# Mutating an antibody Fv against a hemerythrin-like protein

The target is a hemerythrin-like metal-binding protein from Thermodesulfobacteriota: MEAILWKPCYCVGHCLIDRQHQELVHLVNFMIQKVSEQCPKPVIDAILIKLINYAERHFTDEEEVMRTINYPELEAHQKEHERLVMEVFNFKDAFDKGKVTKFDLLEFLKDWLLDHVINEDLRLKKYFL

The starting Fv, with its heavy (H:) and light (L:) chains each numbered sequentially: VH: EVQLVESGGGLVQPGGSLRLSCAASEFTVSDYVMSWVRQAPGKGLEWVSVIDGRGYTIYADSVKGRFTISRDSSKNTLYLQMNSLRAEDTAVYYCARDRLFRGFQYWGQGTLVTVSS VL: DIQMTQPPSPLFASVGDRVTITCRASQSIYSFLAWYQQKPGKAPKLLIYKASTLQSGVPSRFSGSGSETEFTLTISSLQPDDFATYYCQQTLLLPWTFGQGTKVEIK

A model of the two together, with the target as the first chain:
């Protein structure tokens, strides 16, 4: 699986949010690397836990930024964050039970991060110039 | 404010069935992860079942095959259908909004189920 | 399944005491631990999640610490409202599992 390349079009124009998105990309790319190195499942589990912890922090920080700027869709975005947490939890549960492979996990995380986390936040661009 | 109100508890004989309801206000049940947690009299807390926003369900081993968690979006209500009840199912049943990694943030006040001959 | 163990109950204390309640997990749960307070006839109330993050509206005299398998809930100066049973819960893996509870009673 190919690493995620950071693209300028992923930026929303907020220093904290953009840095946190880049760190999430880094964590997924680190997992891609460790899977390609054939590292055992406990190594992949540890990276997944780190990614989940960071995503939770990112969602909290992002919601605080949105509150500060009086973002009109804050409640809808909070619901989206709840949905995203539920998706990663369900996939982690399937992974823990051996119902999906580490390659399935990487494909899920790539789509989860790019198509949902980063893409949904592009709606913030117009509030940050 | 978020409120969860359980109902449908009562006395039932072993082998019987009961359906618990949990009416939610100030949020849409189908948008969130919801769990049932029970507490036998004088005992600790035991998780029973969870349903997520897409309808995926998971059950504790002690109730798997006997209990079914569900919801009705039109009534904004969570359900627990309990079949083949046993004495060890006697408990106060709470519904809760499950934040997964962050624990159970909102709880109802509970409904008592007593399974006794 | 991850087993959660709390010390024998009850724990006797006086108003003003510093109270510590411990919780042990049967395997590493990193920092995915929640603490609840429950008073008789009431539902549990979330105090702390992620081992050390104080839930909104919870008094600052409550704090949590620990990671991996060993966790502590601390009440820095016990108030009359704090006589209750306290449960820990691991929030890492289904099935969710709780400690058996530690009841804090008046000395």
């Amino acid at each position: 699986m190919e690493a995620i390349l950071w693209k300028p079009c992923y930026c929303v124009g907020h220093c904290l949010i953009d840095r946190q998105h880049q760190e999430l990309v880094h964590l997924v790319n680190f997992m891609i690397q460790k899977v390609s190195e054939q590292c055992p499942k406990p190594v992949i589990d540890a990276i997944l836990i780190k990614l989940i912890n960071y995503a939770e922090r990112h969602f909290t920080d992002e919601e605080e930024v949105m509150r500060t700027i009086n973002y009109p869709e804050l409640e809808a975005h909070q619901k989206e964050h709840e949905r995203l947490v539920m998706e990663v939890f369900n996939f982690k549960d399937a992974f823990d039970k051996g119902k999906v492979t580490k390659f399935d996990l990487l494909e899920f995380l790539k789509d989860w991060l790019l198509d949902h986390v980063i893409n949904e936040d592009l709606r913030l661009k117009k509030y940050f110039l | 404010e978020v409120q969860l109100v359980e109902s449908g508890g009562g006395l039932v004989q072993p082998g019987g069935s009961l359906r618990l309801s949990c009416a939610a206000s100030e949020f849409t049940v189908s948008d969130y992860v919801m769990s049932w947690v029970r507490q036998a009299p004088g005992k600790g807390l035991e998780w029973v079942s969870v349903i997520d926003g897409r309808g995926y369900t998971i059950y504790a081993d002690s109730v798997k095959g006997r209990f079914t968690i569900s919801r009705d979006s039109s009534k904004n209500t969570l359900y627990l259908q309990m079949n083949s009840l046993r004495a060890e199912d006697t408990a106060v049943y709470y519904c809760a909004r499950d934040r997964l990694f962050r624990g159970f943030q909102y709880w109802g006040q509970g409904t008592l189920v007593t399974v006794s001959s | 399944d991850i087993q959660m163990t709390q010390p024998p109950s009850p724990l006797f204390a006086s108003v003003g005491d510093r109270v510590t309640i411990t919780c042990r997990a049967s395997q590493s749960i990193y920092s995915f631990l929640a603490w609840y307070q429950q008073k008789p006839g009431k539902a549990p109330k979330l105090l702390i999640y992620k081992a050390s993050t104080l839930q909104s509206g919870v008094p600052s005299r409550f704090s949590g610490s620990g990671s991996e398998t060993e966790f502590t809930l601390t009440i820095s100066s016990l108030q009359p409202d704090d006589f209750a049973t306290y449960y820990c819960q691991q929030t890492l893996l289904l099935p969710w599992t709780f400690g058996q509870g530690t009841k804090v009673e008046i000395k």

All structures and binding effects here are model predictions, and experiments might show something different.

1. The first mutation is L:Y30->F in CDR-L1, where the tyrosine rests against target I49. It is predicted to strengthen binding, and the mutant becomes the parent for the next. The phenylalanine touches both I49 and N53, and the whole pose shifts: H:V50 reaches target M86 and H:Y56 reaches E87, while H:R99 loses its salt bridge to E82. With so much moving, the gain may owe more to the new pose than to the missing hydroxyl.

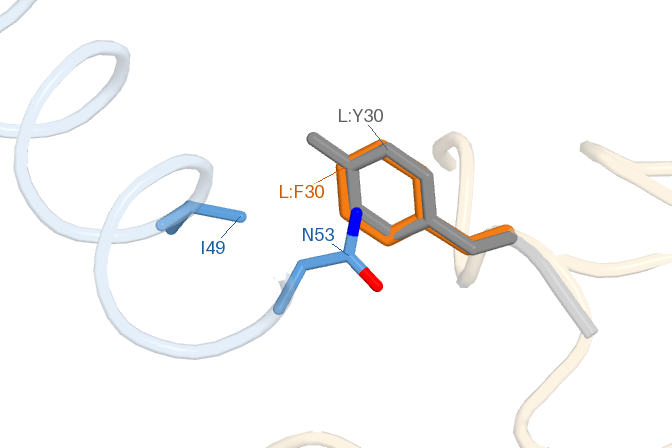
L:Y30->F with the old binder laid onto the new pose, showing the old side chain in gray, the new one in orange, and target I49 and N53 in blue. Only one of the repeated predictions is pictured each time, with dashes for its possible hydrogen bonds; the description keeps to bonds found in a majority of the models.

2. H:D31->E lengthens a CDR-H1 acid that lies against target K79. Predicted binding hardly changes, so the parent stays. Glutamate makes the same contact, and its extra methylene appears to bring nothing new within reach.

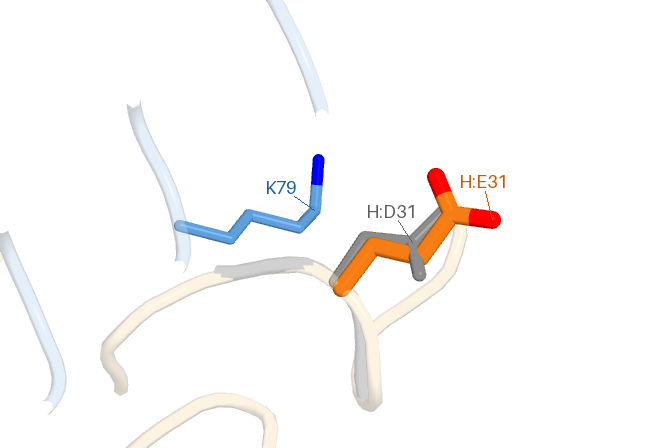
H:D31->E beside target K79.

3. L:L94->S puts a small polar residue in CDR-L3, in place of a leucine that contacts target F89. This is predicted to impair binding severely, and the leucine stays. Serine loses F89 and only grazes D93. The aromatic ring probably needs a nonpolar partner here, and serine offers very little hydrocarbon surface.

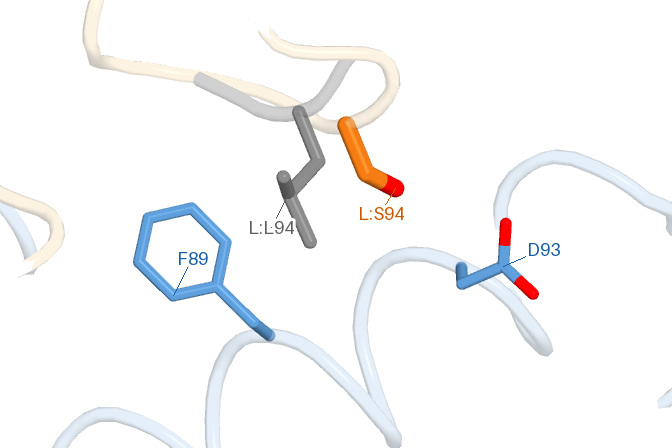
L:L94->S with target F89 and D93.

4. L:L94->P replaces the same leucine next to target F89 with proline. The mutation is predicted to be advantageous and is carried forward. Proline keeps the F89 contact, while H:Y32 gains a hydrogen bond to target E75 and a contact with K79, and H:V33 moves from E82 to M86. A plausible reading is that the proline ring supplies the nonpolar surface serine lacks and also restrains the loop.

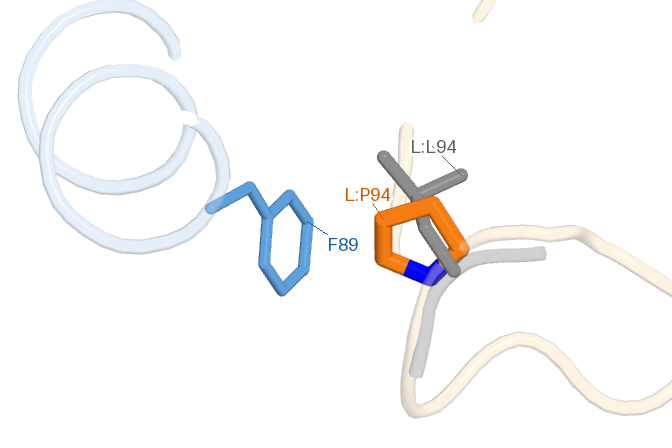
L:L94->P next to target F89.

5. H:Y32->D/H:R54->W changes two loops. The CDR-H1 tyrosine hydrogen-bonds to target E75 and touches K79. The CDR-H2 arginine forms a salt bridge with target E87 while lying against the like-charged R83. The pair is predicted to be very damaging and is dropped. Aspartate finds no stable contact, and tryptophan retains only R83. Farther away, the salt bridge from H:R102 to target E63 and the hydrogen bond from L:K50 to T60 disappear. These losses may add up, but neither mutation can be blamed alone.

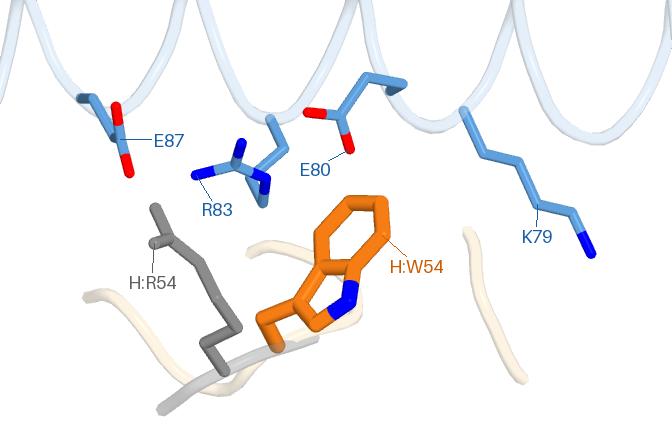
H:R54->W with target K79, E80, R83 and E87.

6. H:Y32->T/L:F32->Y again replaces the tyrosine that meets target E75 and K79, and adds a hydroxyl to a CDR-L1 ring lying against N53 and E56. Together they are predicted to improve binding, and both join the parent. The threonine merely brushes K79, but L:Y32 keeps its ring contacts and hydrogen-bonds to both the backbone and side chain of N53. H:R97 also gains a salt bridge to target E82. The new hydrogen bonds are an appealing explanation, although neither mutation is tested separately.

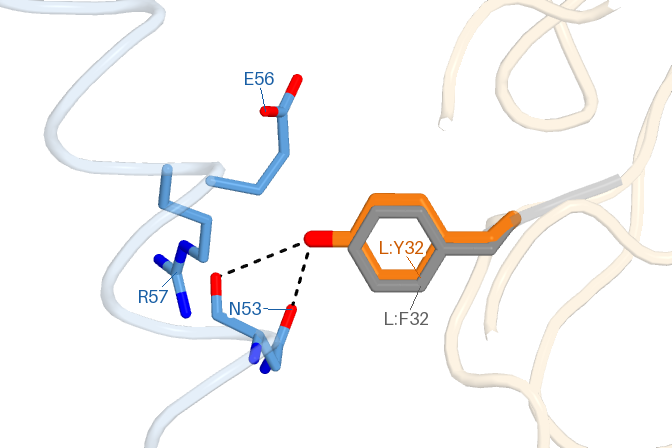
L:F32->Y with target N53, E56 and R57.

7. H:T57->D adds a charge at a CDR-H2 position that only skims target N90. It is predicted to be tolerated, with no gain, and the parent is unchanged. Aspartate makes equally faint contact, so the side chain is probably too peripheral to matter much.

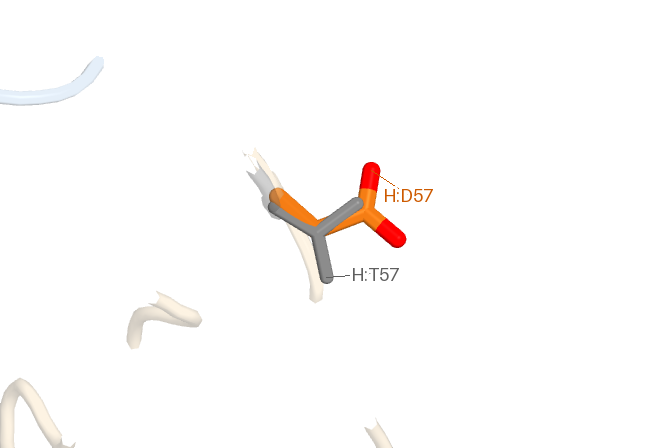
H:T57->D, with no target residue near enough to draw.

8. L:F30->Y restores the original tyrosine where phenylalanine now touches target I49 and N53. The predicted effect is neutral, and phenylalanine stays. Tyrosine holds on to N53 but loses I49, while H:K64 gains a salt bridge to target D93. Since the reversal has no clear cost, the benefit in mutant 1 seems to depend on the surrounding sequence and pose.

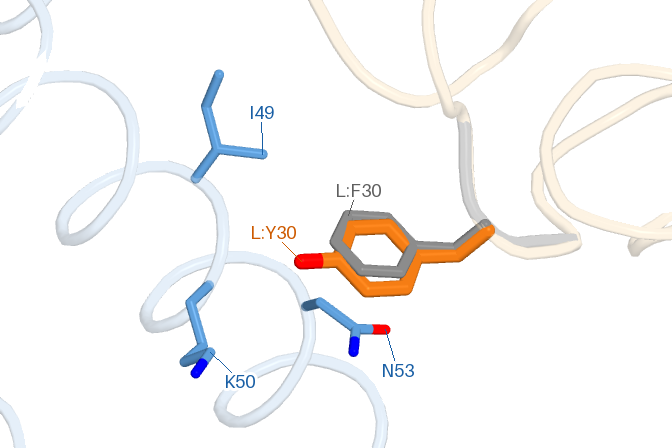
L:F30->Y near target I49, K50 and N53.

9. H:D31->E comes up again, in a parent whose aspartate both touches target K79 and forms a salt bridge with it. Binding is predicted to stay about level, and the mutation is not kept. Glutamate reproduces both interactions, perhaps because the flexible lysine can accommodate either length of acid.

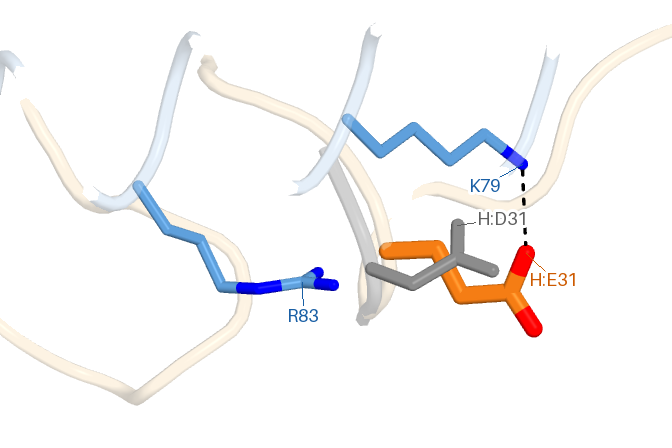
H:D31->E with target K79 and R83.

10. H:D31->S/H:D98->A removes two acids, the one paired with target K79 and one in CDR-H3 that hardly reaches E82. Losing both is predicted to be tolerated but not helpful, so the parent stands. Serine only grazes E75 and K79, and alanine has no lasting contact. The salt bridges from H:R54 to target E87 and from H:R97 to E82 also go, while H:K64 pairs with D93 and L:Y32 hydrogen-bonds to E56. Either the lost bridges contribute little or the new contacts compensate.

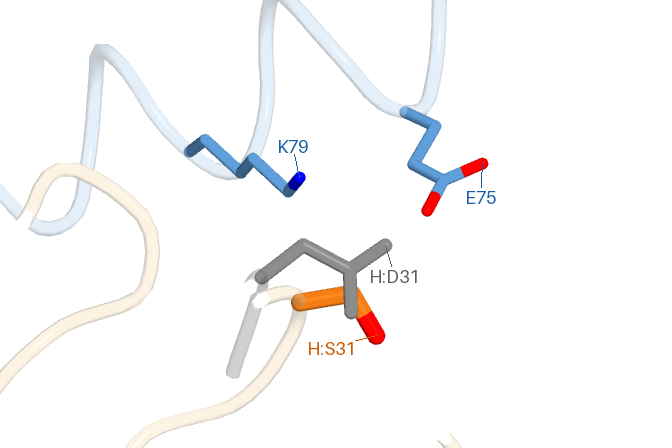
H:D31->S with target E75 and K79, the old binder laid onto the new pose.

11. H:D52->S/L:Y32->W alters a CDR-H2 aspartate touching target M86, along with the tyrosine that hydrogen-bonds to N53 and lies against N53 and E56. This mutant is predicted to weaken binding sharply and is discarded. Serine still touches M86. Tryptophan keeps the E56 contact and a hydrogen bond to N53, but no longer lies against N53 or bonds to its backbone. L:K50 also loses its packing against E56, and H:R97 its bridge to E82. The larger ring may fit poorly here, though the serine could share the blame.

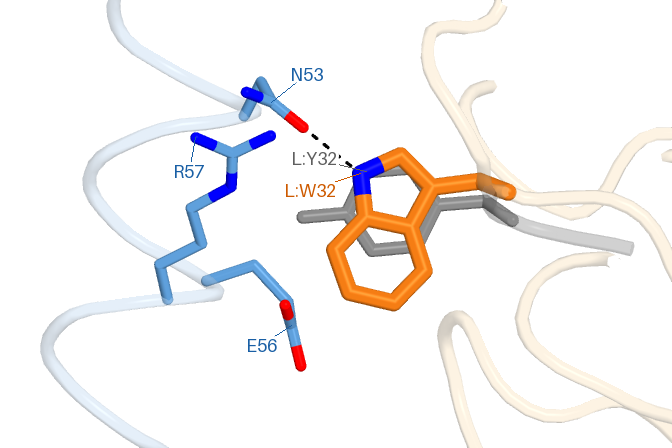
L:Y32->W with target N53, E56 and R57.

12. H:L100->I moves the branch point of a CDR-H3 side chain nestled among target E82, V85 and M86. No real change in binding is predicted, and leucine remains. Isoleucine keeps those contacts and adds F89, but H:I58 loses F89 and H:D61 loses its salt bridge to target K97. The exchange looks roughly even.

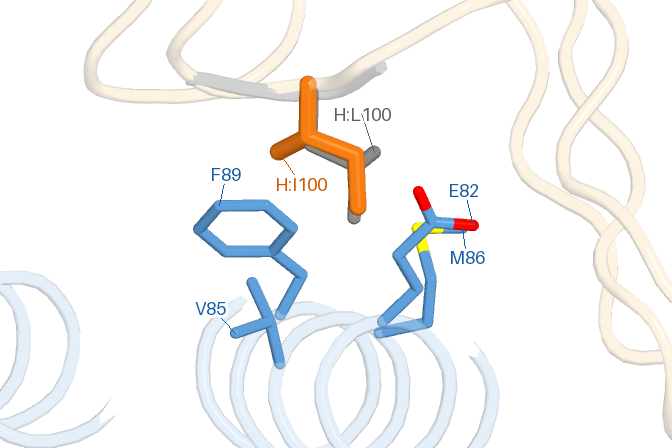
H:L100->I among target E82, V85, M86 and F89.

13. H:Y56->R places a positive charge in CDR-H2, where tyrosine leans on target E87. It is predicted to neither strengthen nor weaken binding, and is not adopted. The arginine forms a salt bridge with E87, and a backbone hydrogen bond appears between H:T57 and target N90. However, H:R54 gives up its own bridge to E87, so one arginine seems simply to stand in for the other.

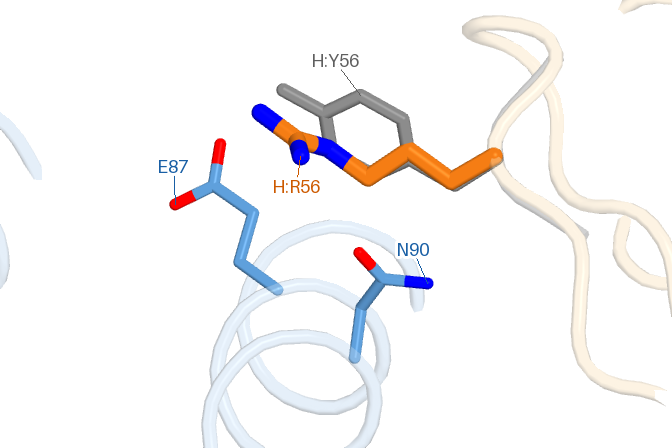
H:Y56->R with target E87 and N90.

14. L:K50->Y replaces a CDR-L2 lysine that lies along target E56, forms a salt bridge with it and hydrogen-bonds to T60. The swap is predicted to be highly damaging, so lysine stays. Tyrosine manages only a hydrogen bond to E56, and the bridges from H:R54 to target E87 and from H:R97 to E82 break. Mutant 10 loses those same bridges without penalty, which points to the lysine's own charge pairing and T60 bond as the likelier cause.

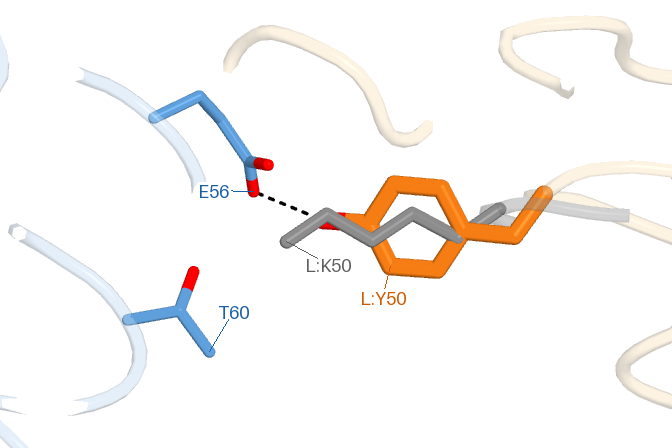
L:K50->Y with target E56 and T60.

15. H:V33->I enlarges a CDR-H1 valine in contact with target E82 and M86. The extra carbon is predicted to be tolerated without benefit, and valine is retained. Isoleucine meets the same partners, and H:L100 picks up target F89. There appears to be room for a bigger side chain but little reward for filling it.

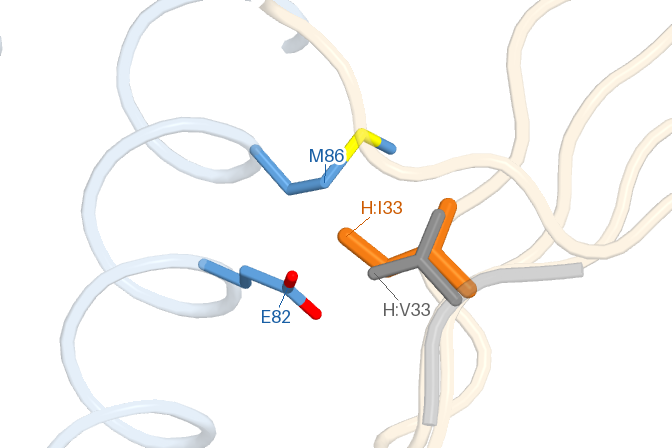
H:V33->I against target E82 and M86.

16. H:D31->N turns the acid paired with target K79 into a neutral amide of similar size. Predicted binding is essentially unchanged, and the parent is kept. Asparagine stays against K79 and trades the salt bridge for a hydrogen bond, while H:R54 loses hold of target E87. This suggests that a charge at H:31 is optional.

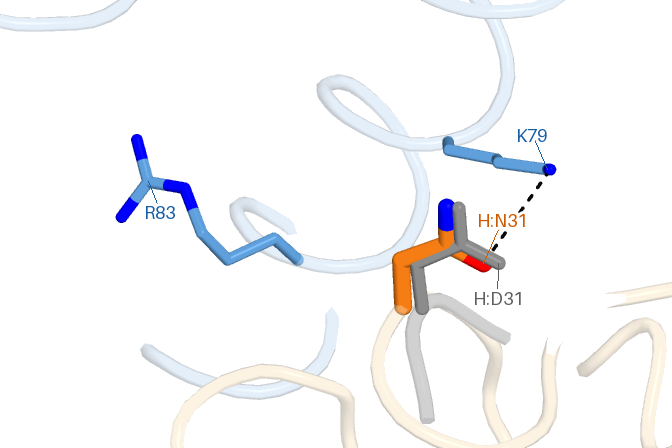
H:D31->N with target K79 and R83.

The best design is mutant 6, which carries H:Y32->T/L:Y30->F/L:F32->Y/L:L94->P. Its interface is modelled with confidence, and it is predicted to bind far better than the starting Fv.

Its sequence is: VH: EVQLVESGGGLVQPGGSLRLSCAASEFTVSDTVMSWVRQAPGKGLEWVSVIDGRGYTIYADSVKGRFTISRDSSKNTLYLQMNSLRAEDTAVYYCARDRLFRGFQYWGQGTLVTVSS VL: DIQMTQPPSPLFASVGDRVTITCRASQSIFSYLAWYQQKPGKAPKLLIYKASTLQSGVPSRFSGSGSETEFTLTISSLQPDDFATYYCQQTLLPPWTFGQGTKVEIK

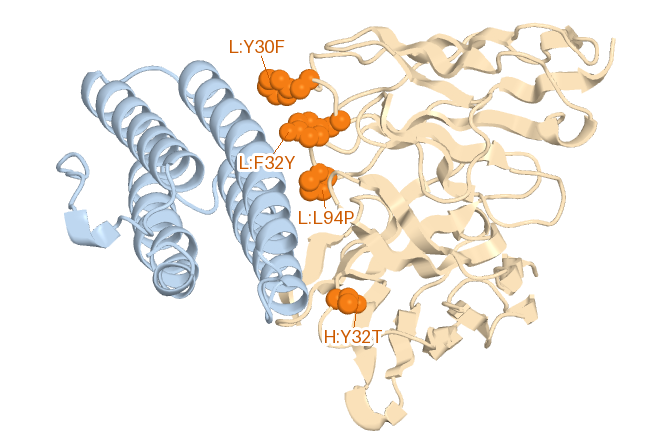
The final complex, with the target in pale blue, the binder in pale orange and the side chains that differ from the start as orange spheres.

So what does this target want? The predictions favor nonpolar cover for the helical patch formed by target I52, V85, M86 and F89. H:L100 and H:F101 supply it from CDR-H3, helped by H:V33, H:V50, H:I58, L:L93, L:P94 and L:W96. At L:94, proline is favored over leucine, and serine is strongly disfavored. Isoleucine does about as well as the existing residues at H:33 and H:100.

Beside that patch, the predictions favor well-matched polar partners: a lysine at L:50 for target E56 and T60, and probably a tyrosine at L:32 for N53, though that evidence comes from double mutants. Elsewhere they are more relaxed. L:30 accepts phenylalanine or tyrosine in the final background, H:31 accepts several polar residues, and new charges at H:56 or H:57 add nothing clear.

The changes to avoid, by these predictions, are those that take a nonpolar neighbor from target F89 at L:94 or trade the L:50 lysine for an uncharged ring. Tryptophan at L:32 or H:54 also calls for caution, since each appears only in a pair predicted to weaken binding greatly.